Engineer: An arginine sits in a loop at the centre of this site on large ribosomal subunit protein uL18 from Protochlamydia amoebophila. The binder is an antibody Fv, numbered sequentially along each chain.

Target: MINQANKTAKLRVKRAVRVRKHLRGTGLKPRLCVVKSNSHIQAQLIDDETGTTLGGTATFAKEYRNTEFCKKNKASARKLGEQIAEIAKSKNIKEVVFDRGPFKYHGILAELANAARAGGLQF

Starting design: VH: QVQLVQSGAEVKKPGASVKVSCKGSGYTSDQYENHWVRQAPGQRLEWIGEISIVYGRKKYNQKFKGRVTLTVDISASTAYMELSSLRSEDTAVYYCARNLGPTSDQMEIWGQGTLVTVSS VL: DVVMTQSPLSLPVTPGEPASISCRSSQSLLDDEDYNFLNWYLQKPGQSPQLLIYGASKRASGVPDRFSGSGSGTDFTLKISRVEAEDVGVYYCMQDLYVPYTFGQGTKVEIK

Co-folded model of the target and the binder:
Amino acid sequence: MINQANKTAKLRVKRAVRVRKHLRGTGLKPRLCVVKSNSHIQAQLIDDETGTTLGGTATFAKEYRNTEFCKKNKASARKLGEQIAEIAKSKNIKEVVFDRGPFKYHGILAELANAARAGGLQF
Amino acid sequence: QVQLVQSGAEVKKPGASVKVSCKGSGYTSDQYENHWVRQAPGQRLEWIGEISIVYGRKKYNQKFKGRVTLTVDISASTAYMELSSLRSEDTAVYYCARNLGPTSDQMEIWGQGTLVTVSS
Amino acid sequence: DVVMTQSPLSLPVTPGEPASISCRSSQSLLDDEDYNFLNWYLQKPGQSPQLLIYGASKRASGVPDRFSGSGSGTDFTLKISRVEAEDVGVYYCMQDLYVPYTFGQGTKVEIK
Repeated sequence: MINQANKTAKLRVKRAVRVRKHLRGTGLKPRLCVVKSNSHIQAQLIDDETGTTLGGTATFAKEYRNTEFCKKNKASARKLGEQIAEIAKSKNIKEVVFDRGPFKYHGILAELANAARAGGLQF
Repeated sequence: QVQLVQSGAEVKKPGASVKVSCKGSGYTSDQYENHWVRQAPGQRLEWIGEISIVYGRKKYNQKFKGRVTLTVDISASTAYMELSSLRSEDTAVYYCARNLGPTSDQMEIWGQGTLVTVSS
Repeated sequence: DVVMTQSPLSLPVTPGEPASISCRSSQSLLDDEDYNFLNWYLQKPGQSPQLLIYGASKRASGVPDRFSGSGSGTDFTLKISRVEAEDVGVYYCMQDLYVPYTFGQGTKVEIK
């Protein structure tokens, strides 16, 4: 029982390291992780070496509540892209590793990525 | 310059298997999908399946389910398509194709093609 | 499977003249993000296919602006404003929304 829990934790660490070998962010070149749900979009800058989020933005964030940017649409995607580029700039981050996950590159995802590039991010 | 180089032509008997390789070079990222498409003589292009290099996700044309296996060797930047239980109808040129990076989703770069001939 | 139907299947052209190829899908290729999963490929004689148009209307890198795509949903068109000798080959439309991804029959464009 206790040995199973420890074994599971060790296997998860091994798997996480292997899966992210080629898609890893650092403090200088973080991973820009974009996630789409049914209703929302989220973008995060992740340092995989420390396991921390350097910054993030989402349509469900309090600052977007009751605005035109609280929904899963292209306008919100552009706003989040602009925001994540500003966050990166404030932390002297110029390059990122773009992580689109399982999503096809079009529509909302492309709008966010294009806005982030227009804001100066390189990927 | 990004390139895809495929293994050479193969002649096989019915019932055998063939494994075609597709080696990529010139990429700055491992974040791509490797597609396989075939073209029988005088016929249209036919999509076989795809494999996501980074995520390992596979999608297959159900027409080939049970006969096709897609794999990758990330360290060699090489994708493989193995087609088993070959029939004469499998005679075709087999192409691999990939998107260029994480901000594209199309078959942008194509290998030169591999002729597989299945004959008695 | 989504059936892709091209018209015409053979298109003899005079250099300098326009050409137009129609593609119809058996299902809508427009998704909930207002994107059309319709692509156009050219296969020149003896060569691998090459991407011309994606998203119904967007030119791939390096594709001359004489190529344009249009349409939405189930009806799509590829136009070549002025055909050049290097444009000969077989043109395929292709959908990549529904698995399996499927191609049209091809339209053979040749100089008459």

How do they meet?

Analyst: All structures and binding outcomes here are computed, not measured. I mark binder residues VH or VL; the rest belong to the target. That arginine, R100, forms salt bridges with VH E33 and VH D105 and hydrogen bonds with the CDR-H3 backbone. CDR-H2 rests against L23, while VL reaches K36, K104, H106 and I108.

Engineer: Claim: VH V54P + VL Y98H is a better binder than the starting design. Agree or disagree?

Analyst: Agree, it is predicted to bind better and becomes the best design so far. In CDR-H2, proline lies against L23 as valine does, while VL position 98, in CDR-L3, has no lasting target contact either way. VH Y55 even loses its hydrogen bond to the G101 backbone, so the contacts don't explain the gain.

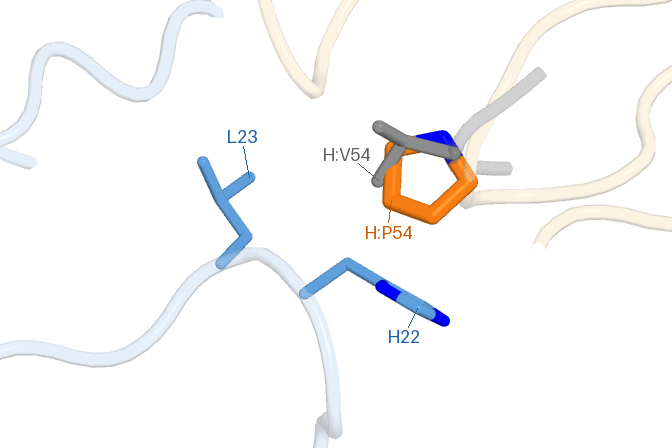
VH V54P beside H22 and L23, with the old side chain gray, the new one orange and target residues blue. Throughout, dashed lines are the polar contacts of just the one model drawn; the description keeps to bonds found in a majority of the models.

Engineer: How would you characterise the impact of VH Q31F + VL Y35T on the bound state?

Analyst: The modelled bound state is destabilised. In CDR-H1, phenylalanine keeps glutamine's contact with L23 but cannot supply its hydrogen bond to the F98 backbone. In CDR-L1, threonine still touches H106. The missing bond may be the cost, though neither substitution is isolated.

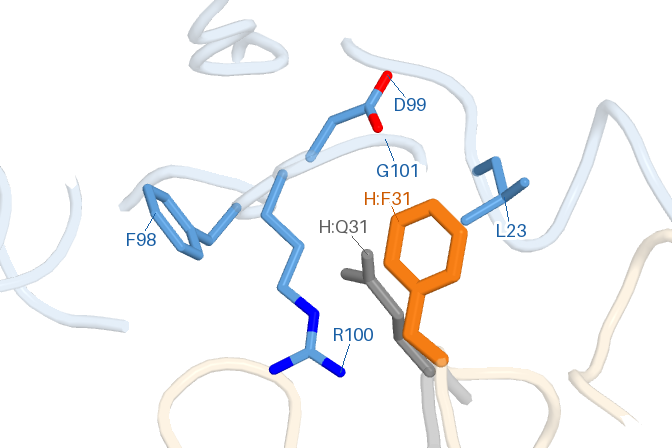
VH Q31F with L23, F98, D99 and R100.

Engineer: In which direction does VH S104Q + VL E33W push binding?

Analyst: Sharply downward in the prediction, with no reliable placement on the target. Beforehand, the VH S104 backbone bonds to R100, and VL E33 pairs with K36 and bonds to the I108 backbone. Tryptophan removes that charge and both substitutions add bulk, so either could be responsible.

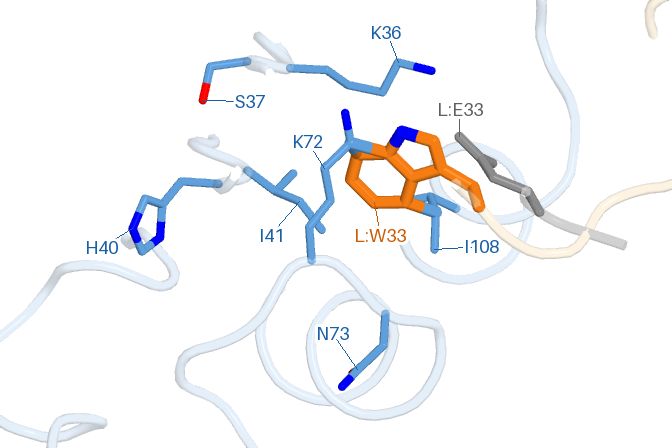
VL E33W with K36, K72 and I108 among the surrounding target residues.

Engineer: What happens to binding when the binder carries VH Y55N?

Analyst: Predicted binding stays about level, so the substitution is not kept. Tyrosine lies against L23 and G101 and hydrogen-bonds to D99, whereas the shorter asparagine touches H22. VH R57 leaves target P102, but VH D105 gains contact with Y105, which may compensate.

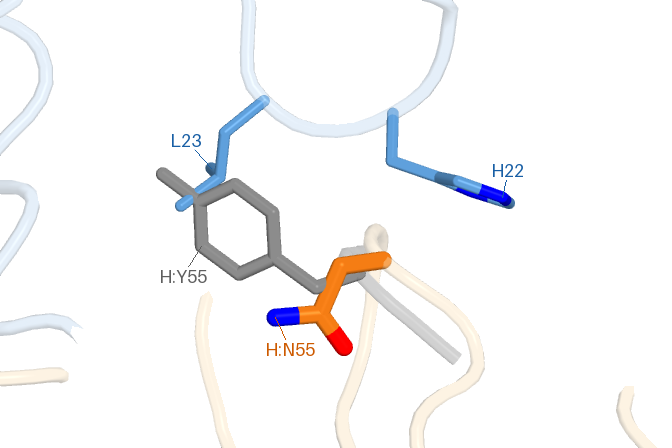
VH Y55N near H22 and L23, with the old binder laid onto the new pose.

Engineer: I'm deciding whether to order VH S104A + VL Y35F. Does it bind better or worse than the best design so far?

Analyst: Worse; binding is expected to drop. Each substitution removes a hydroxyl, yet alanine keeps the backbone bond to R100 and phenylalanine stays against H106. Elsewhere, VH Y55 regains its bond to G101 and VH R57 leaves target P102. These contacts offer no clear cause.

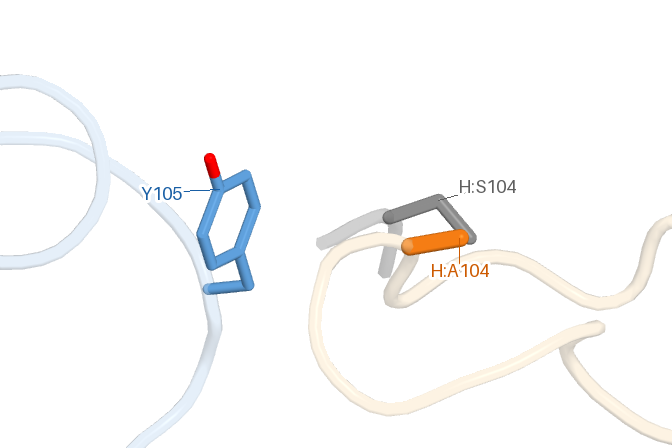
VH S104A beside Y105.

Engineer: Assuming VH Q31D + VL F37L were built, would it beat the best design so far?

Analyst: Probably not; it is predicted to fall short. The aspartate forms a salt bridge with R24, giving up L23 and the F98 backbone bond. In CDR-L1, leucine keeps phenylalanine's contact with K104 but loses H106. The pose shifts and VH Y55 loses its bond to D99, so the new charge pair may draw the binder out of a better fit.

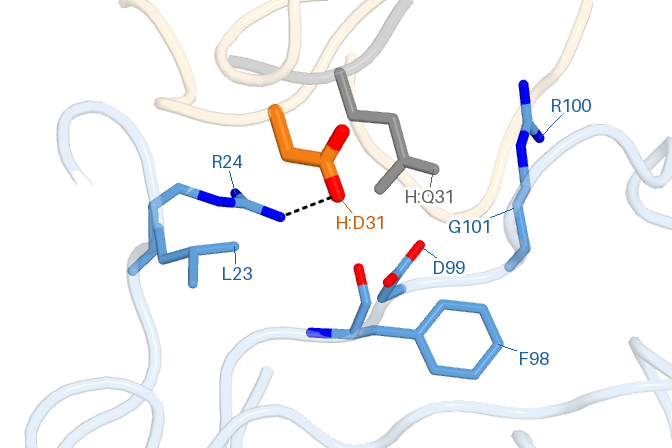
VH Q31D with L23, R24 and F98.

Engineer: Claim: VH D30T + VH S104T binds better than the best design so far. Agree or disagree?

Analyst: Disagree; the prediction is about equal. VH position 30 trades packing against H22 for a hydrogen bond to its backbone. VH T104 keeps the bond to R100, which uses the binder's main chain, and VH D105 adds a salt bridge to K104 without evident benefit. Neither substitution is kept.

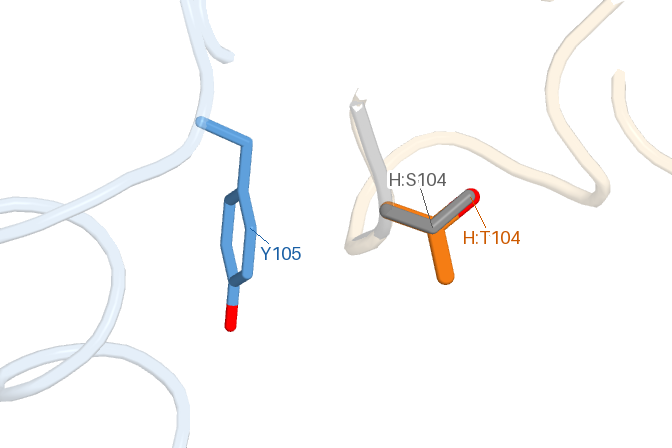
VH S104T beside Y105.

Engineer: How does VH P102F + VH T103V affect the bound state?

Analyst: It is predicted to be heavily destabilised, and no trustworthy pose emerges. In CDR-H3, VH P102 ordinarily sits against F98 and bonds to R100 through its backbone. VH T103 nestles among F98, Y105, R117 and F123, hydrogen-bonding to R117. Valine has threonine's shape without the hydroxyl, and phenylalanine replaces a compact, loop-constraining residue. Either could spoil a close fit.

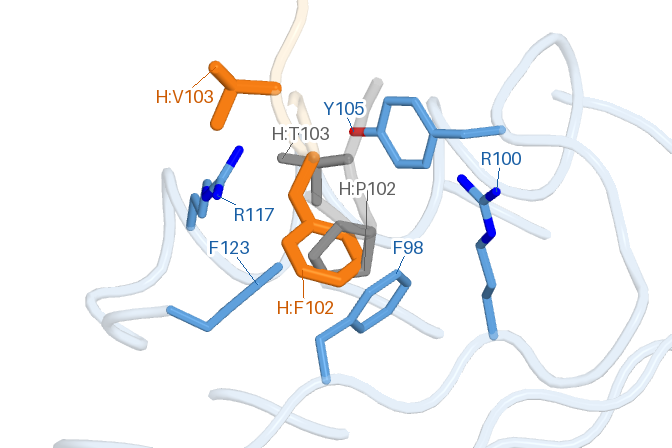
VH P102F + VH T103V laid onto the earlier pose, with F98, R100, Y105, R117 and F123.

Engineer: Which way does VL Y101G push binding?

Analyst: Nowhere much; computed binding stays put, and the tyrosine remains in the design. Glycine loses this CDR-L3 position's hydrogen bond to K104, while VH D105 gains contact with Y105. The lost bond seems dispensable, or at least replaceable.

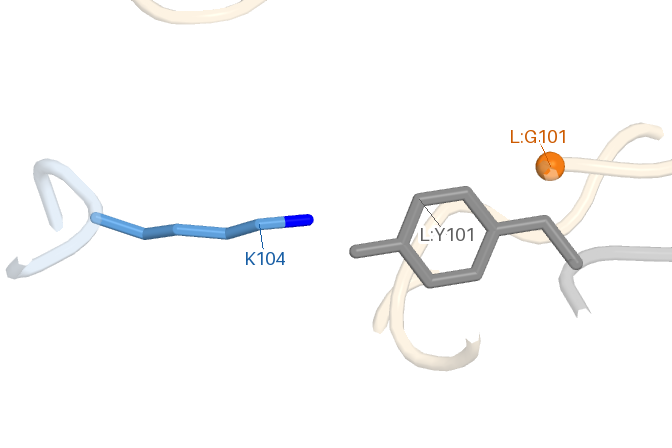
VL Y101G beside K104.

Engineer: What happens to binding with VH P54I + VH Y55R?

Analyst: It probably stays level, by the prediction, so neither is carried forward. Isoleucine keeps the L23 contact. Arginine gives up tyrosine's contacts with L23 and D99, but bonds to the G101 backbone and touches target P102. It also brings positive charge close to R100, which may offset those gains.

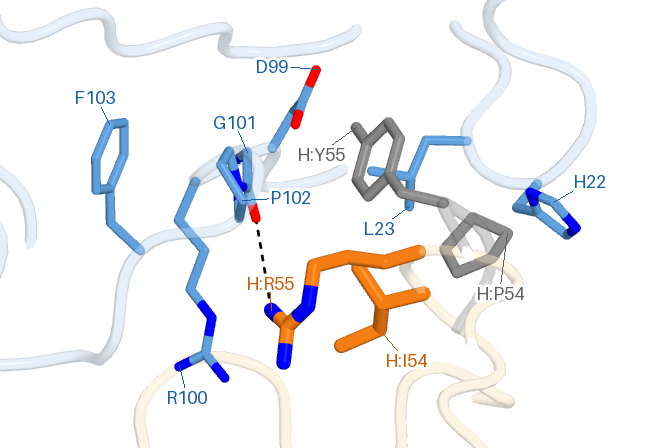
VH P54I + VH Y55R with target L23, D99, R100, G101 and P102.

Engineer: Suppose I order VH P54R + VH D105W. Does it bind better or worse?

Analyst: Far worse; predicted binding drops, leaving no dependable pose to inspect. Tryptophan removes the carboxylate that pairs with R100, while arginine puts a long, charged side chain where proline meets hydrophobic L23. Both are plausible penalties, and their shares are unknown.

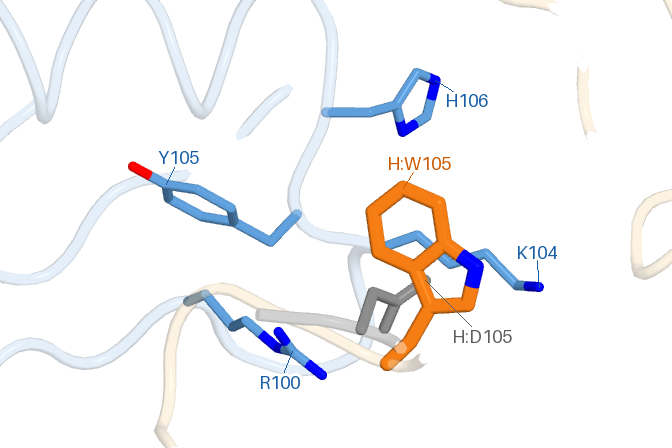
VH D105W laid onto the earlier pose, with R100, K104, Y105 and H106.

Engineer: If VH P54I + VH Y55F were built, would it beat the best design so far?

Analyst: Probably not; its modelled binding is weaker. Isoleucine touches H22 as well as L23, but phenylalanine loses tyrosine's packing and D99 bond without finding a lasting partner. VH R57 also leaves target P102, suggesting a looser hold by CDR-H2.

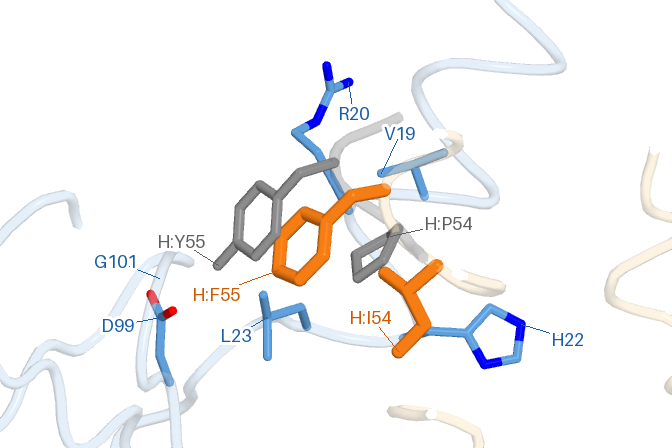
VH P54I + VH Y55F with H22, L23, D99 and G101.

Engineer: Claim: VH Y55F alone binds better than the best design so far. Agree or disagree?

Analyst: Agree, predicted binding improves, and this is now the best design so far. The pose shifts, and the ring moves from L23 and G101 to lie against R31, V97, F98 and D99 on the target's strands. VH D30 also gains a salt bridge with K29. Shedding the hydroxyl may let the ring settle there. The previous variant differs only in having isoleucine at VH 54, so the benefit appears to depend on that neighbour, perhaps because proline shapes the loop.

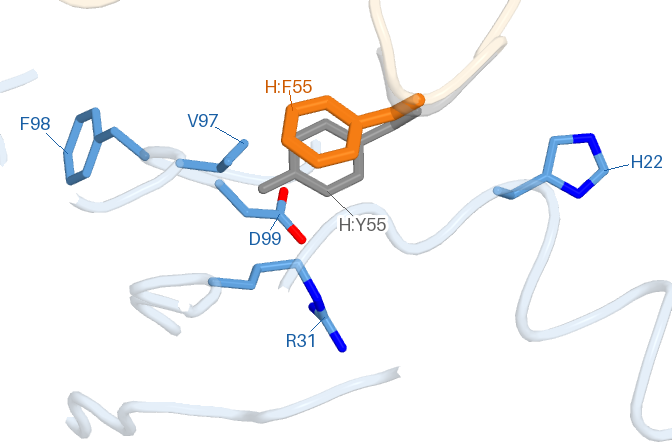
VH Y55F with R31, V97, F98 and D99, with the old binder laid onto the new pose.

Engineer: What is the impact of adding VH Q31N + VL F37L on the bound state?

Analyst: The computed bound state is stabilised, and both are carried forward. Asparagine gives up glutamine's contact with V97 but keeps the F98 backbone bond. Leucine retains K104 and loses H106, VL Y35 gains G107, and the salt bridge to K29 goes. The same leucine loses out alongside VH Q31D, which suggests that a neutral amide suits VH 31. The backgrounds differ, however, so neither substitution earns sole credit.

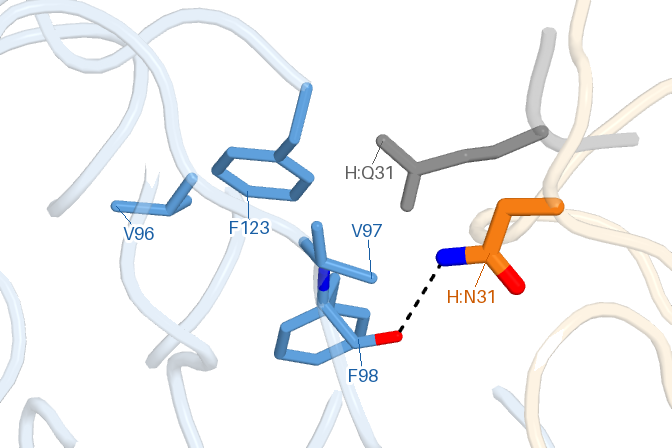
VH Q31N with V97, F98 and F123.

Engineer: In which direction does VH E33N + VH P54I push binding?

Analyst: Steeply downward, the prediction says. Neutral asparagine loses the salt bridge to R100 and finds no stable contact. Isoleucine keeps L23 but loses proline's contact with V97, and the pose shifts. The lost charge pair is a likely cause, though isoleucine is already disfavoured beside VH F55.

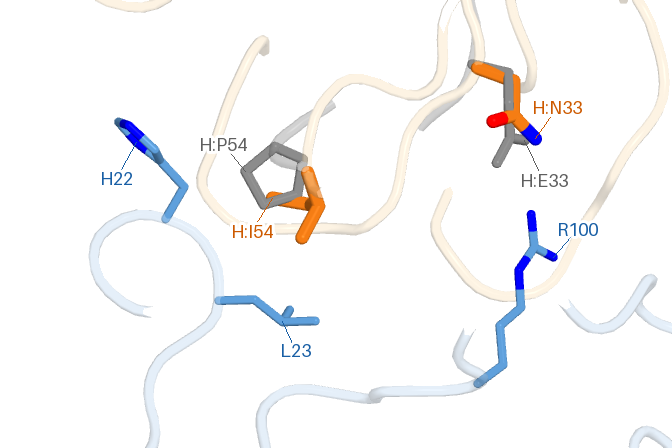
VH E33N + VH P54I with H22, L23 and R100, with the old binder laid onto the new pose.

Engineer: Which design comes out best overall?

Analyst: The one carrying VH Q31N + VH V54P + VH Y55F + VL F37L + VL Y98H. It is predicted to bind far better than the starting design, with a confidently modelled interface.

Final design: VH: QVQLVQSGAEVKKPGASVKVSCKGSGYTSDNYENHWVRQAPGQRLEWIGEISIPFGRKKYNQKFKGRVTLTVDISASTAYMELSSLRSEDTAVYYCARNLGPTSDQMEIWGQGTLVTVSS VL: DVVMTQSPLSLPVTPGEPASISCRSSQSLLDDEDYNLLNWYLQKPGQSPQLLIYGASKRASGVPDRFSGSGSGTDFTLKISRVEAEDVGVYYCMQDLHVPYTFGQGTKVEIK

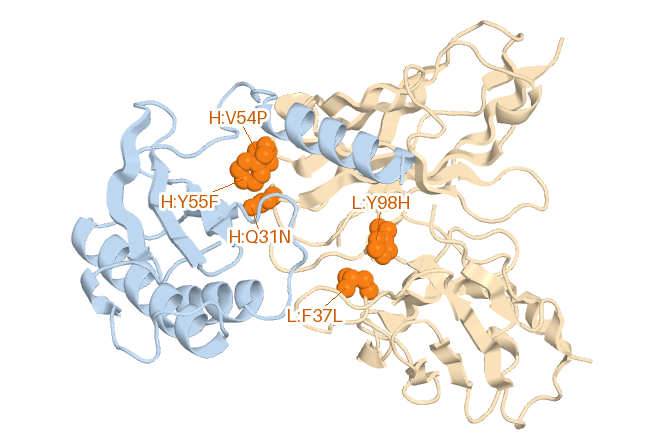
The whole final complex, target pale blue and binder pale orange, with side chains that differ from the start as orange spheres.

Engineer: What does this target want from a binder?

Analyst: The predictions favour acidic side chains facing its basic ones: VH E33 and VH D105 around R100, and VL E33 at K36. They also favour compact VH P102 and hydroxyl-bearing VH T103 against the patch formed by F98, Y105, R117 and F123. Every variant disturbing these positions fares far worse, though each carries two substitutions.

Along the strands, the preference is for an amide at VH 31 bonding to the F98 backbone, and for proline at VH 54 together with phenylalanine at VH 55. Leucine at VL 37 serves against K104, and the best design keeps tyrosine at VL 35 against H106. VL 101 looks tolerant, and VH 104 appears to accept threonine as well as serine.

The predictions argue against replacing those acids with neutral or bulky residues, enlarging VH P102 while removing its neighbour's hydroxyl, losing the F98 backbone bond, or placing isoleucine at VH 54 beside VH F55.